Target, a tetratricopeptide repeat protein from Streptomyces: MIHAKLGDLTAAEEHLHLALDIHGLDRKRTRAIVLADLGHVQLKRGNSETALATWREFLDCADGVQSVRINDGLTNIAARVTSMPDSRAAAELGERIAARA

Starting nanobody (VHH), numbered sequentially along the chain: QVQLVESGGGLVQAGGSLRLSCAASGSTSGIDARGWYRQAPGKQRDFLAVIFSNGLIVYADSVKGRFTISRDNAKNTAYLQMNSLKVEDTAVYYCAANNFRGGGRRYWGQGTQVTVSS

This is the structural model for those sequences.
């Protein structure tokens, strides 16, 4: 997880977007790990709706993938989703997390 | 509607243990997650732990290794076992339940005071 001061958060987001461009969809595990971190940075920057959309993409990429790093990303997202103010987007993520086998 | 009632709080010496309980009643079939939070005076409510209906468990880093969340589905009750308690664990502890499928409702208990003395 990337922790940073305000200027560091801007740089962190730029780096994560670059990583998504480089890795594409052919590496589902790597893409999912980047998406988890990107969502946390977006949330820390105050862009909660953007973060929720990013984490929806994380769940799409993580579907059917077995990895310790994916599970770590999922647990961090799950904690945030259960703690966020009520919204339909957060509820939809929570529902998908609860339904995961 | 879901009602949550915490119990098990109290005064305990540092290094000691407590087990908190959170009994749920009402329309509990839709609860997707059960969680524990705490709030010290003058601070925001902090996340501690959550257990999802599929068995996923998540802890805050600050309590990992000392606190254990569990549940008894037959009793509609969630538990928080708190070991190695420190003075800084003093707070009002709240349980919560999330019904994500039912419009995203989150329900809160009334809170139970935990006071850790040195």
């Amino acid at each position: 997880m990337i922790h940073a001061k305000l200027g560091d958060l801007t740089a962190a987001e730029e780096h994560l977007h670059l990583a998504l461009d480089i890795h594409g969809l052919d590496r589902k595990r790597t893409r999912a790990i980047v998406l988890a971190d990107l969502g946390h940075v977006q949330l820390k920057r105050g862009n909660s709706e953007t973060a929720l959309a990013t984490w929806r993409e994380f769940l799409d990429c993580a579907d059917g993938v077995q990895s310790v790093r994916i599970n770590d990303g999922l647990t961090n997202i799950a904690a945030r989703v259960t703690s966020m103010p009520d919204s339909r987007a957060a509820a939809e993520l929570g529902e998908r997390i609860a339904a995961r086998a | 509607q879901v009602q949550l009632v915490e119990s098990g709080g109290g005064l305990v010496q540092a290094g000691g243990s407590l087990r908190l309980s959170c009994a749920a009643s009402g329309s509990t079939s839709g609860i997707d997650a059960r969680g524990w939070y705490r709030q010290a005076p003058g601070k925001q409510r902090d996340f501690l732990a959550v257990i999802f209906s599929n068995g996923l468990i998540v802890y805050a880093d600050s309590v990992k290794g000392r606190f254990t969340i569990s549940r008894d589905n037959a009793k509609n009750t969630a538990y928080l076992q708190m070991n190695s308690l420190k003075v800084e664990d003093t707070a009002v502890y709240y349980c919560a339940a999330n019904n994500f499928r039912g419009g995203g409702r989150r329900y809160w208990g009334q809170g139970t005071q935990v006071t850790v003395s040195s």

The site lies on the target's helical stretches L74 to S83 and A90 to A98, along with loop residues M84, P85, D86 and R100. All structures and binding outcomes here are computed predictions, and none has been measured. Each trial mutates the template, meaning the best design so far, and is compared with it.

Problem: What does F52L do in the binder's CDR2?

Solution: The calculation disfavors it. F52 lies across target A78, T82, I97 and A98, bridging both helices. Leucine loses T82, and binder F100 loses target V81. Despite small gains elsewhere, the smaller side chain seems to fill this space less well.

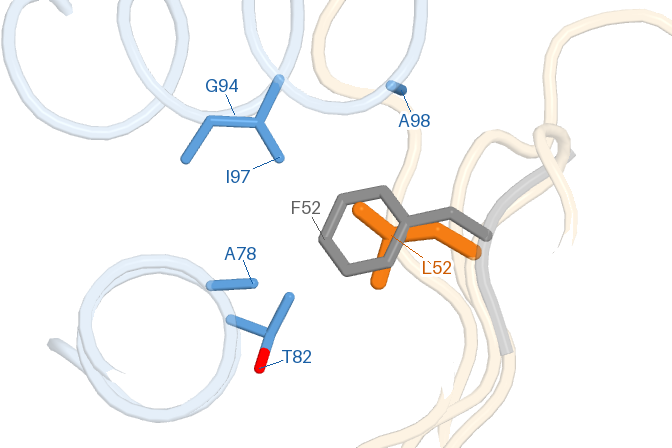
F52L beside target A78, T82, I97 and A98, with the old side chain gray, the new one orange and the target's residues blue. The close-ups each come from a single predicted structure, whose polar contacts are dashed; the text follows the consensus of the predictions, so the two can differ.

Problem: How does A33I, in CDR1, fare?

Solution: It is strongly disfavored, and no reliable complex is predicted. A33 only grazes target T82, so there may be too little room for a branched side chain.

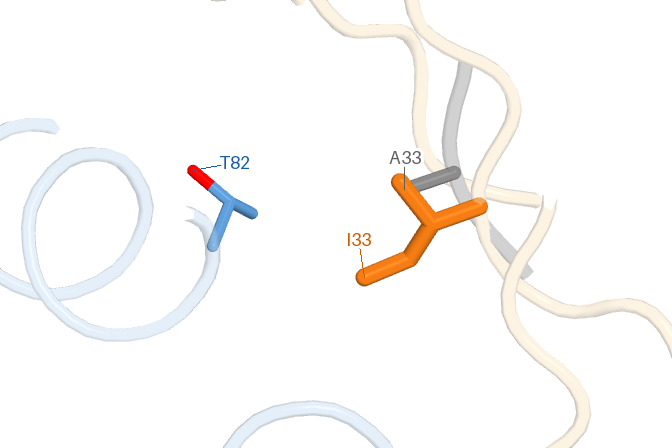
A33I near target T82.

Problem: What follows from N54G in CDR2?

Solution: The modelled interface deteriorates. N54 hydrogen-bonds to the backbone of target I97, A98 and R100 and rests against A98. Glycine offers only a main-chain bond to A98. The lost amide probably matters, since the end of a helix exposes backbone groups that need partners.

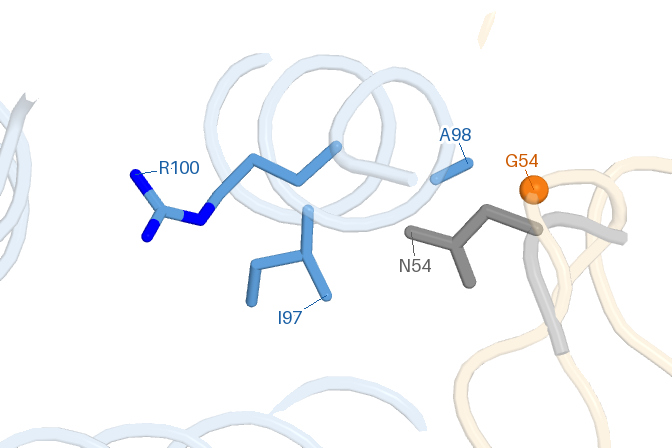
N54G with target I97, A98 and R100.

Problem: What happens with F100Q in CDR3?

Solution: The calculation strongly disfavors it and cannot place the binder with confidence. Binder F100 covers target V81, A91, G94 and E95. Alanine and glycine leave a shallow, nonpolar surface that likely suits a flat ring better than a flexible amide.

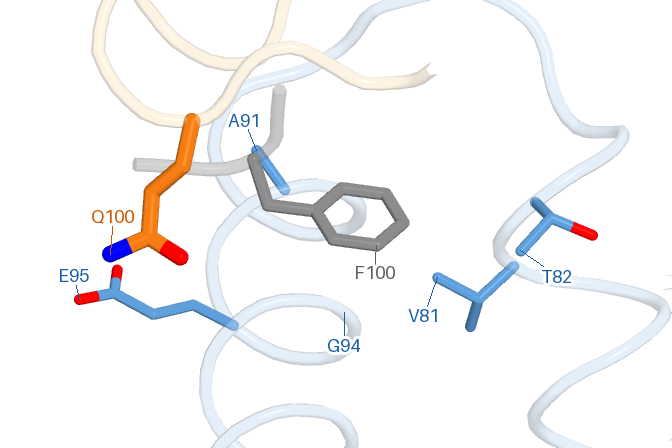
F100Q, laid onto the earlier design's pose, with target V81, A91, G94 and E95.

Problem: What is the effect of G104S, also in CDR3?

Solution: This mutation is disfavored. G104 brushes target D86 and A91, and serine makes similarly faint contact with S87 and A91. The small polar group appears to add little, while binder Y37 loses its hydrogen bond to target S83.

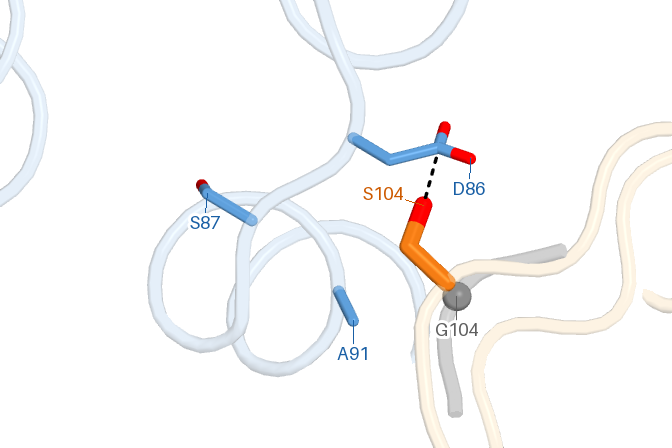
G104S near target D86, S87 and A91.

Problem: How does N54L compare with the template?

Solution: The modelled interface deteriorates. Leucine touches target A99 and A101, and binder residues 54 to 56 form main-chain bonds with A101. These new contacts apparently do not replace asparagine's bonds to target I97, A98 and R100.

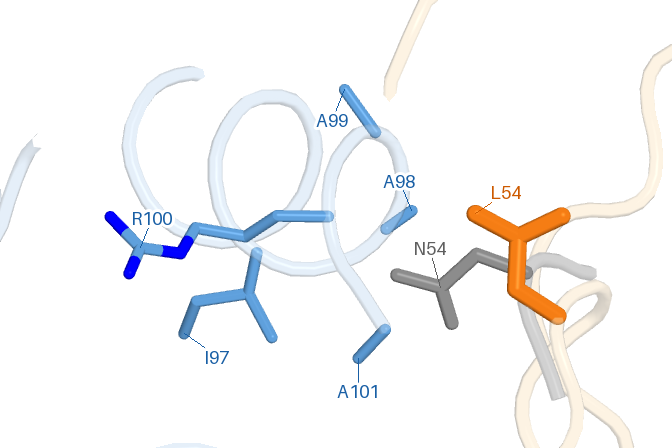
N54L with target residues I97 to A101.

Problem: And N54W?

Solution: Tryptophan is heavily disfavored, leaving the binder's placement uncertain. Its bulky ring probably cannot fit where asparagine meets the target backbone.

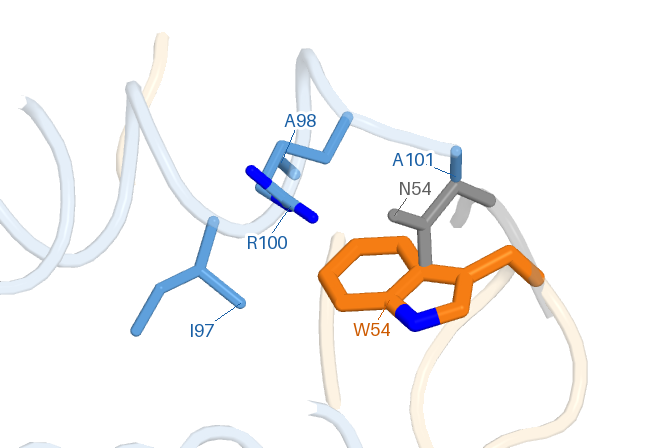
N54W beside target I97, A98, R100 and A101.

Problem: What does R106F do in CDR3?

Solution: The calculation disfavors it. R106 hydrogen-bonds to the backbone of target T82, S83 and M84, where the helix turns into a loop. Phenylalanine leans on T82 and P85 but has no side-chain donor for the backbone carbonyls. Binder Y37 also loses its bond to target S83, and binder F100 its contact with V81.

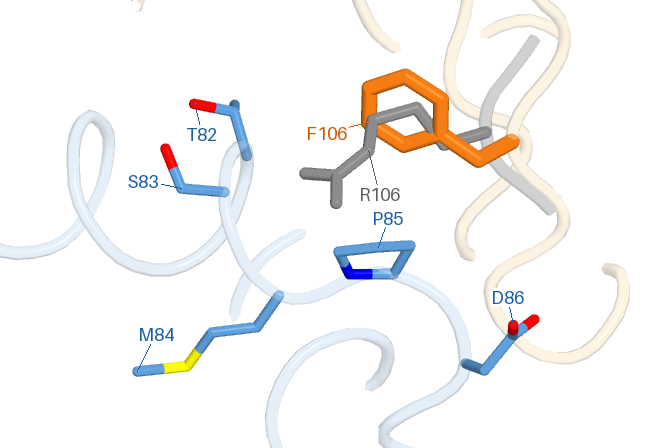
R106F with target residues T82 to D86.

Problem: What about R106Y?

Solution: It is strongly disfavored, and the prediction yields no dependable pose. A rigid ring with a hydroxyl seems a poor substitute for arginine's flexible reach and spread of donors.

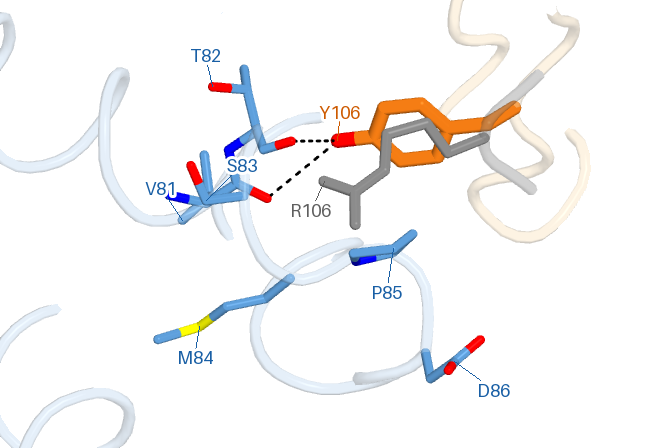
R106Y with target residues V81 to D86.

Problem: How does N54S turn out?

Solution: Serine is disfavored by the calculation. It keeps contact with target A98 but forms none of asparagine's hydrogen bonds, perhaps because it is too short. Binder R106 also trades its bond to target M84 for contact with P85.

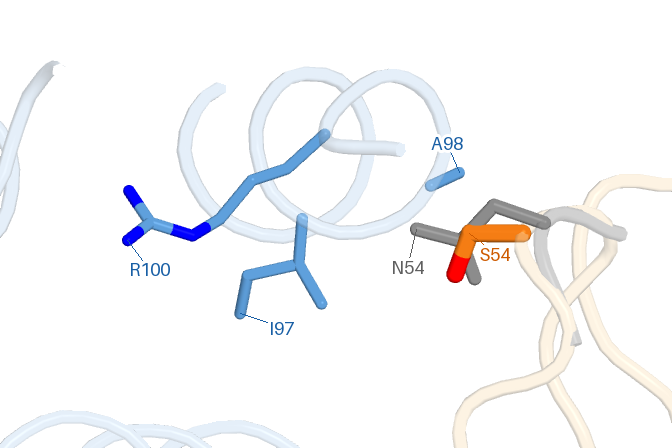
N54S near target I97, A98 and R100.

Problem: What comes of F52Y?

Solution: The modelled interface improves. Tyrosine keeps the ring's contacts with target A78, T82, I97 and A98 and adds a hydrogen bond to the backbone of A78. Binder N98 also comes against target T82. The likely advantage is a polar anchor gained with no loss of packing. F52Y enters the template.

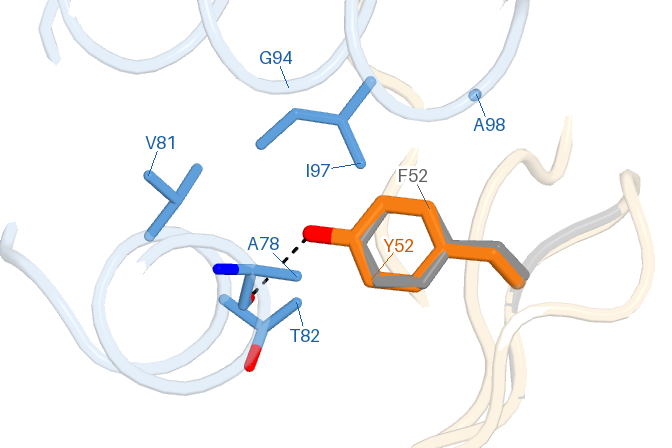
F52Y with target A78, T82, I97 and A98.

Problem: What does F100L do to this template?

Solution: The calculation strongly disfavors it, and no trustworthy complex emerges. Leucine is nonpolar yet fares as glutamine does, suggesting that the patch around target G94 calls for the ring's breadth and flatness.

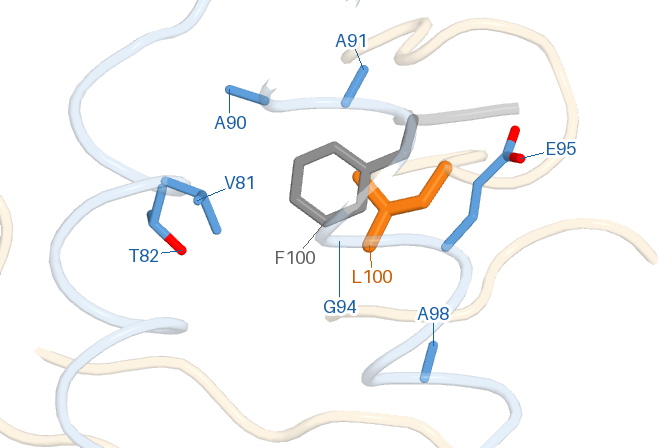
F100L with target V81, A91, G94 and E95.

Problem: How does L56M, in CDR2, fare?

Solution: The modelled interface is essentially unchanged in quality. L56 touches target L74, and methionine extends to T75 and I97 as well. Either nonpolar chain seems adequate, so the template keeps leucine.

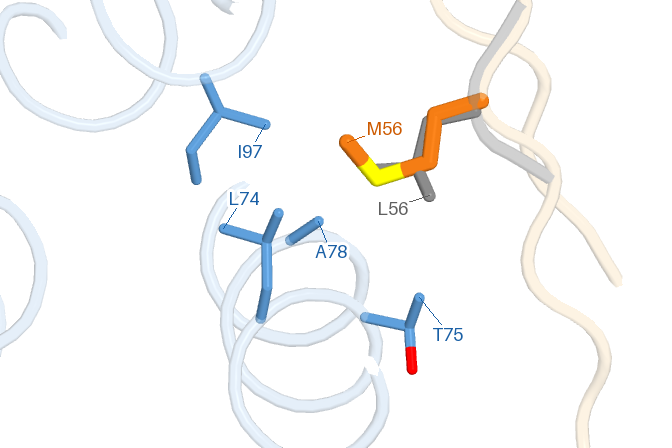
L56M beside target L74, T75 and I97.

Problem: What is the result of N54M?

Solution: It is sharply disfavored, with no convincing placement on the target. Methionine's flexibility presumably cannot make up for lacking the amide that bonds to target I97, A98 and R100.

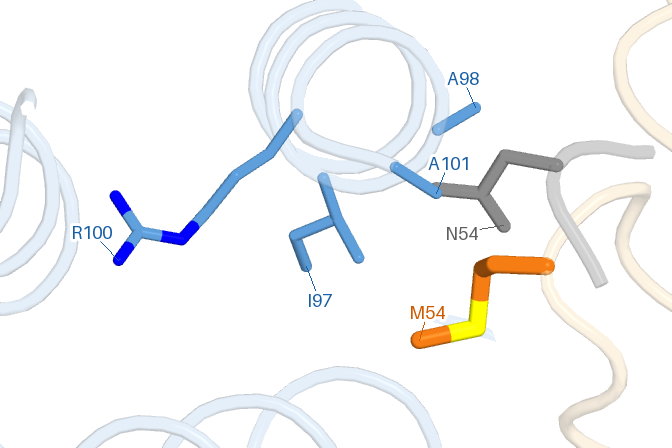
N54M with target I97, A98, R100 and A101.

Problem: What about N54D?

Solution: The calculation strongly disfavors aspartate and finds no reliable pose. It has nearly asparagine's shape, but it cannot donate a side-chain hydrogen bond, and it brings negative charge toward the carbonyls at the helix end. Together with the other substitutions here, this suggests a need for a compact amide donor.

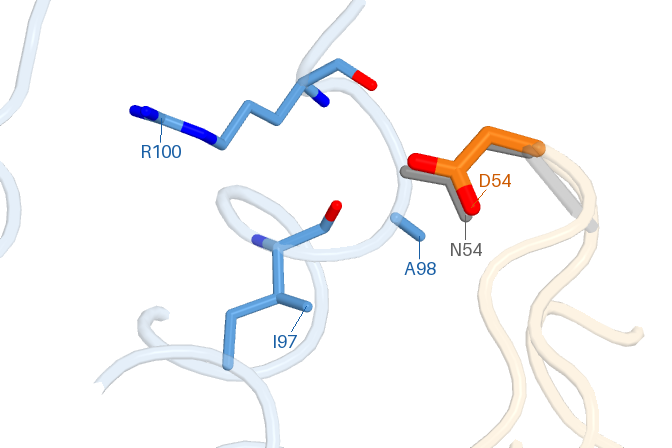
N54D, laid onto the earlier design's pose, with target I97, A98 and R100.

Problem: What follows from V58A in CDR2?

Solution: The calculation favors it. Alanine touches target T75 and A79 just as valine does, while binder V50 gains contact with target A79 and binder L56 with A78. Trimming the side chain may let its neighbors settle closer to the helix. V58A joins F52Y in the template.

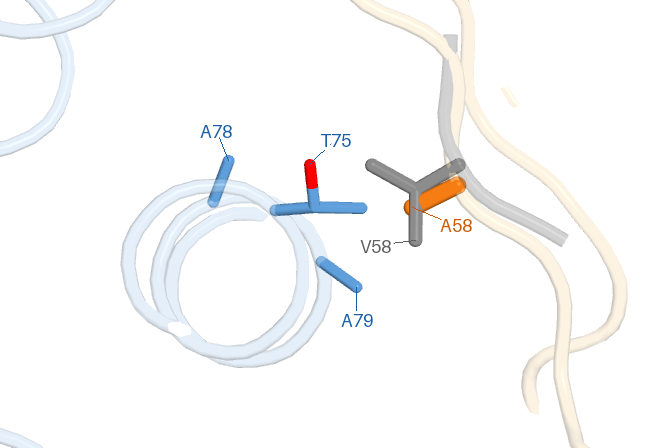
V58A with target T75, A78 and A79.

Problem: What does G30S do in CDR1?

Solution: The calculation is about neutral. Neither residue makes lasting contact with the target, which probably explains the indifference. The template retains glycine.

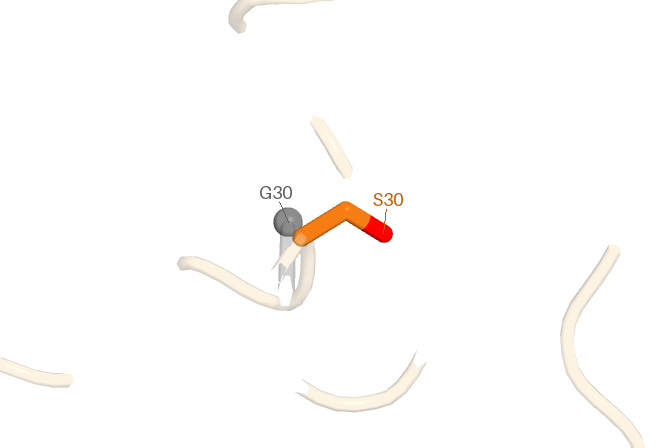
G30S, with no target residue close enough to be drawn.

Problem: How does R106Y fare on the template carrying F52Y+V58A?

Solution: The modelled interface deteriorates sharply. Arginine here bonds to the backbone of target T82 and M84 and lies against S83. Tyrosine bonds to the backbone of V81, T82 and S83 and touches T82 and P85. The M84 bond disappears, as do the contacts of binder Y37, V50 and L56 with target S83, A79 and A78, respectively. These changes do not fully explain so large a drop, and arginine's charge or flexibility may matter.

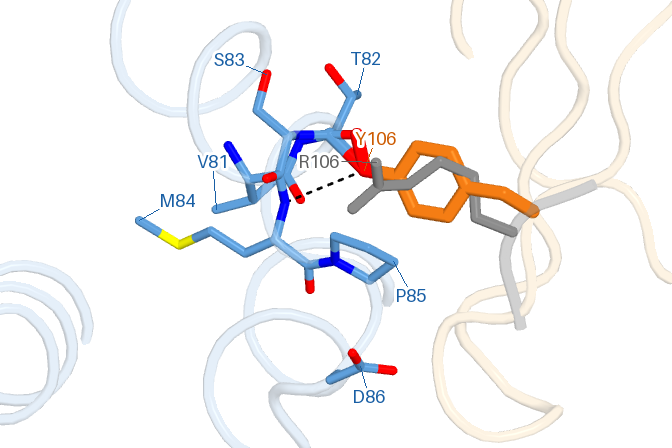
R106Y on the F52Y+V58A template, with target residues V81 to D86.

Problem: What is the effect of G104I?

Solution: It is favored by the calculation. Where glycine only skims the target, isoleucine nestles against D86, A90 and A91, and its backbone hydrogen-bonds to D86. Binder Y37 and R106 gain bonds to target T82 and the V81 backbone, respectively, and binder L56 reaches T75. The contacts of binder Y37, V50 and L56 with target S83, A79 and A78 fade. Isoleucine plausibly fills a nonpolar gap that serine cannot, and G104I is carried forward.

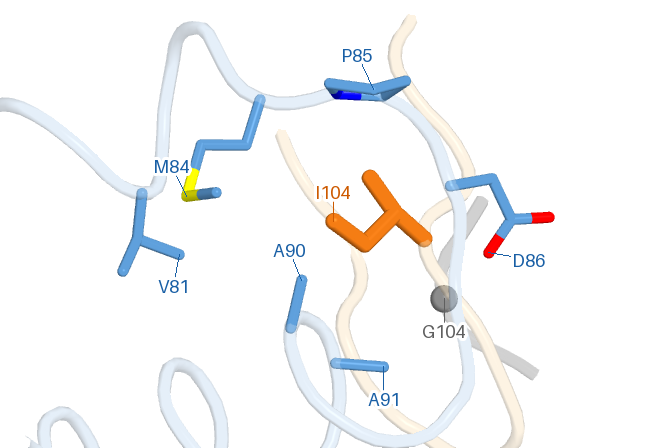
G104I with target D86, A90 and A91.

The best design overall is F52Y+V58A+G104I. The calculation strongly favors it over the start and predicts its interface with confidence.

Final sequence: QVQLVESGGGLVQAGGSLRLSCAASGSTSGIDARGWYRQAPGKQRDFLAVIYSNGLIAYADSVKGRFTISRDNAKNTAYLQMNSLKVEDTAVYYCAANNFRGGIRRYWGQGTQVTVSS

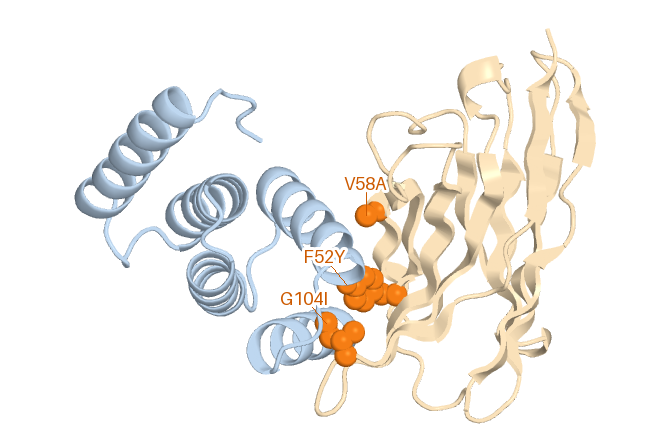
The whole final complex, with the target pale blue, the binder pale orange and the side chains that differ from the start as orange spheres.

For this target, the predictions favor rings on the helix faces and hydrogen-bond donors at the helix ends. Tyrosine at binder position 52 spans both helices and bonds to the backbone of target A78, while phenylalanine at 100 covers the patch around target G94. Asparagine at 54 and arginine at 106 engage the target backbone near A98 and T82. Binder Y37, F47 and V50 support the interface at target A79 and T82, though they are not varied here.

Around these anchors, the preferred size depends on the position: a larger nonpolar isoleucine at binder 104, a small alanine at 58, and either leucine or methionine at 56. The predictions argue against bulk at 33, serine at 104, giving up the rings at 52 or 100, aromatic residues at 106, and every tested replacement for N54, even the similarly shaped aspartate.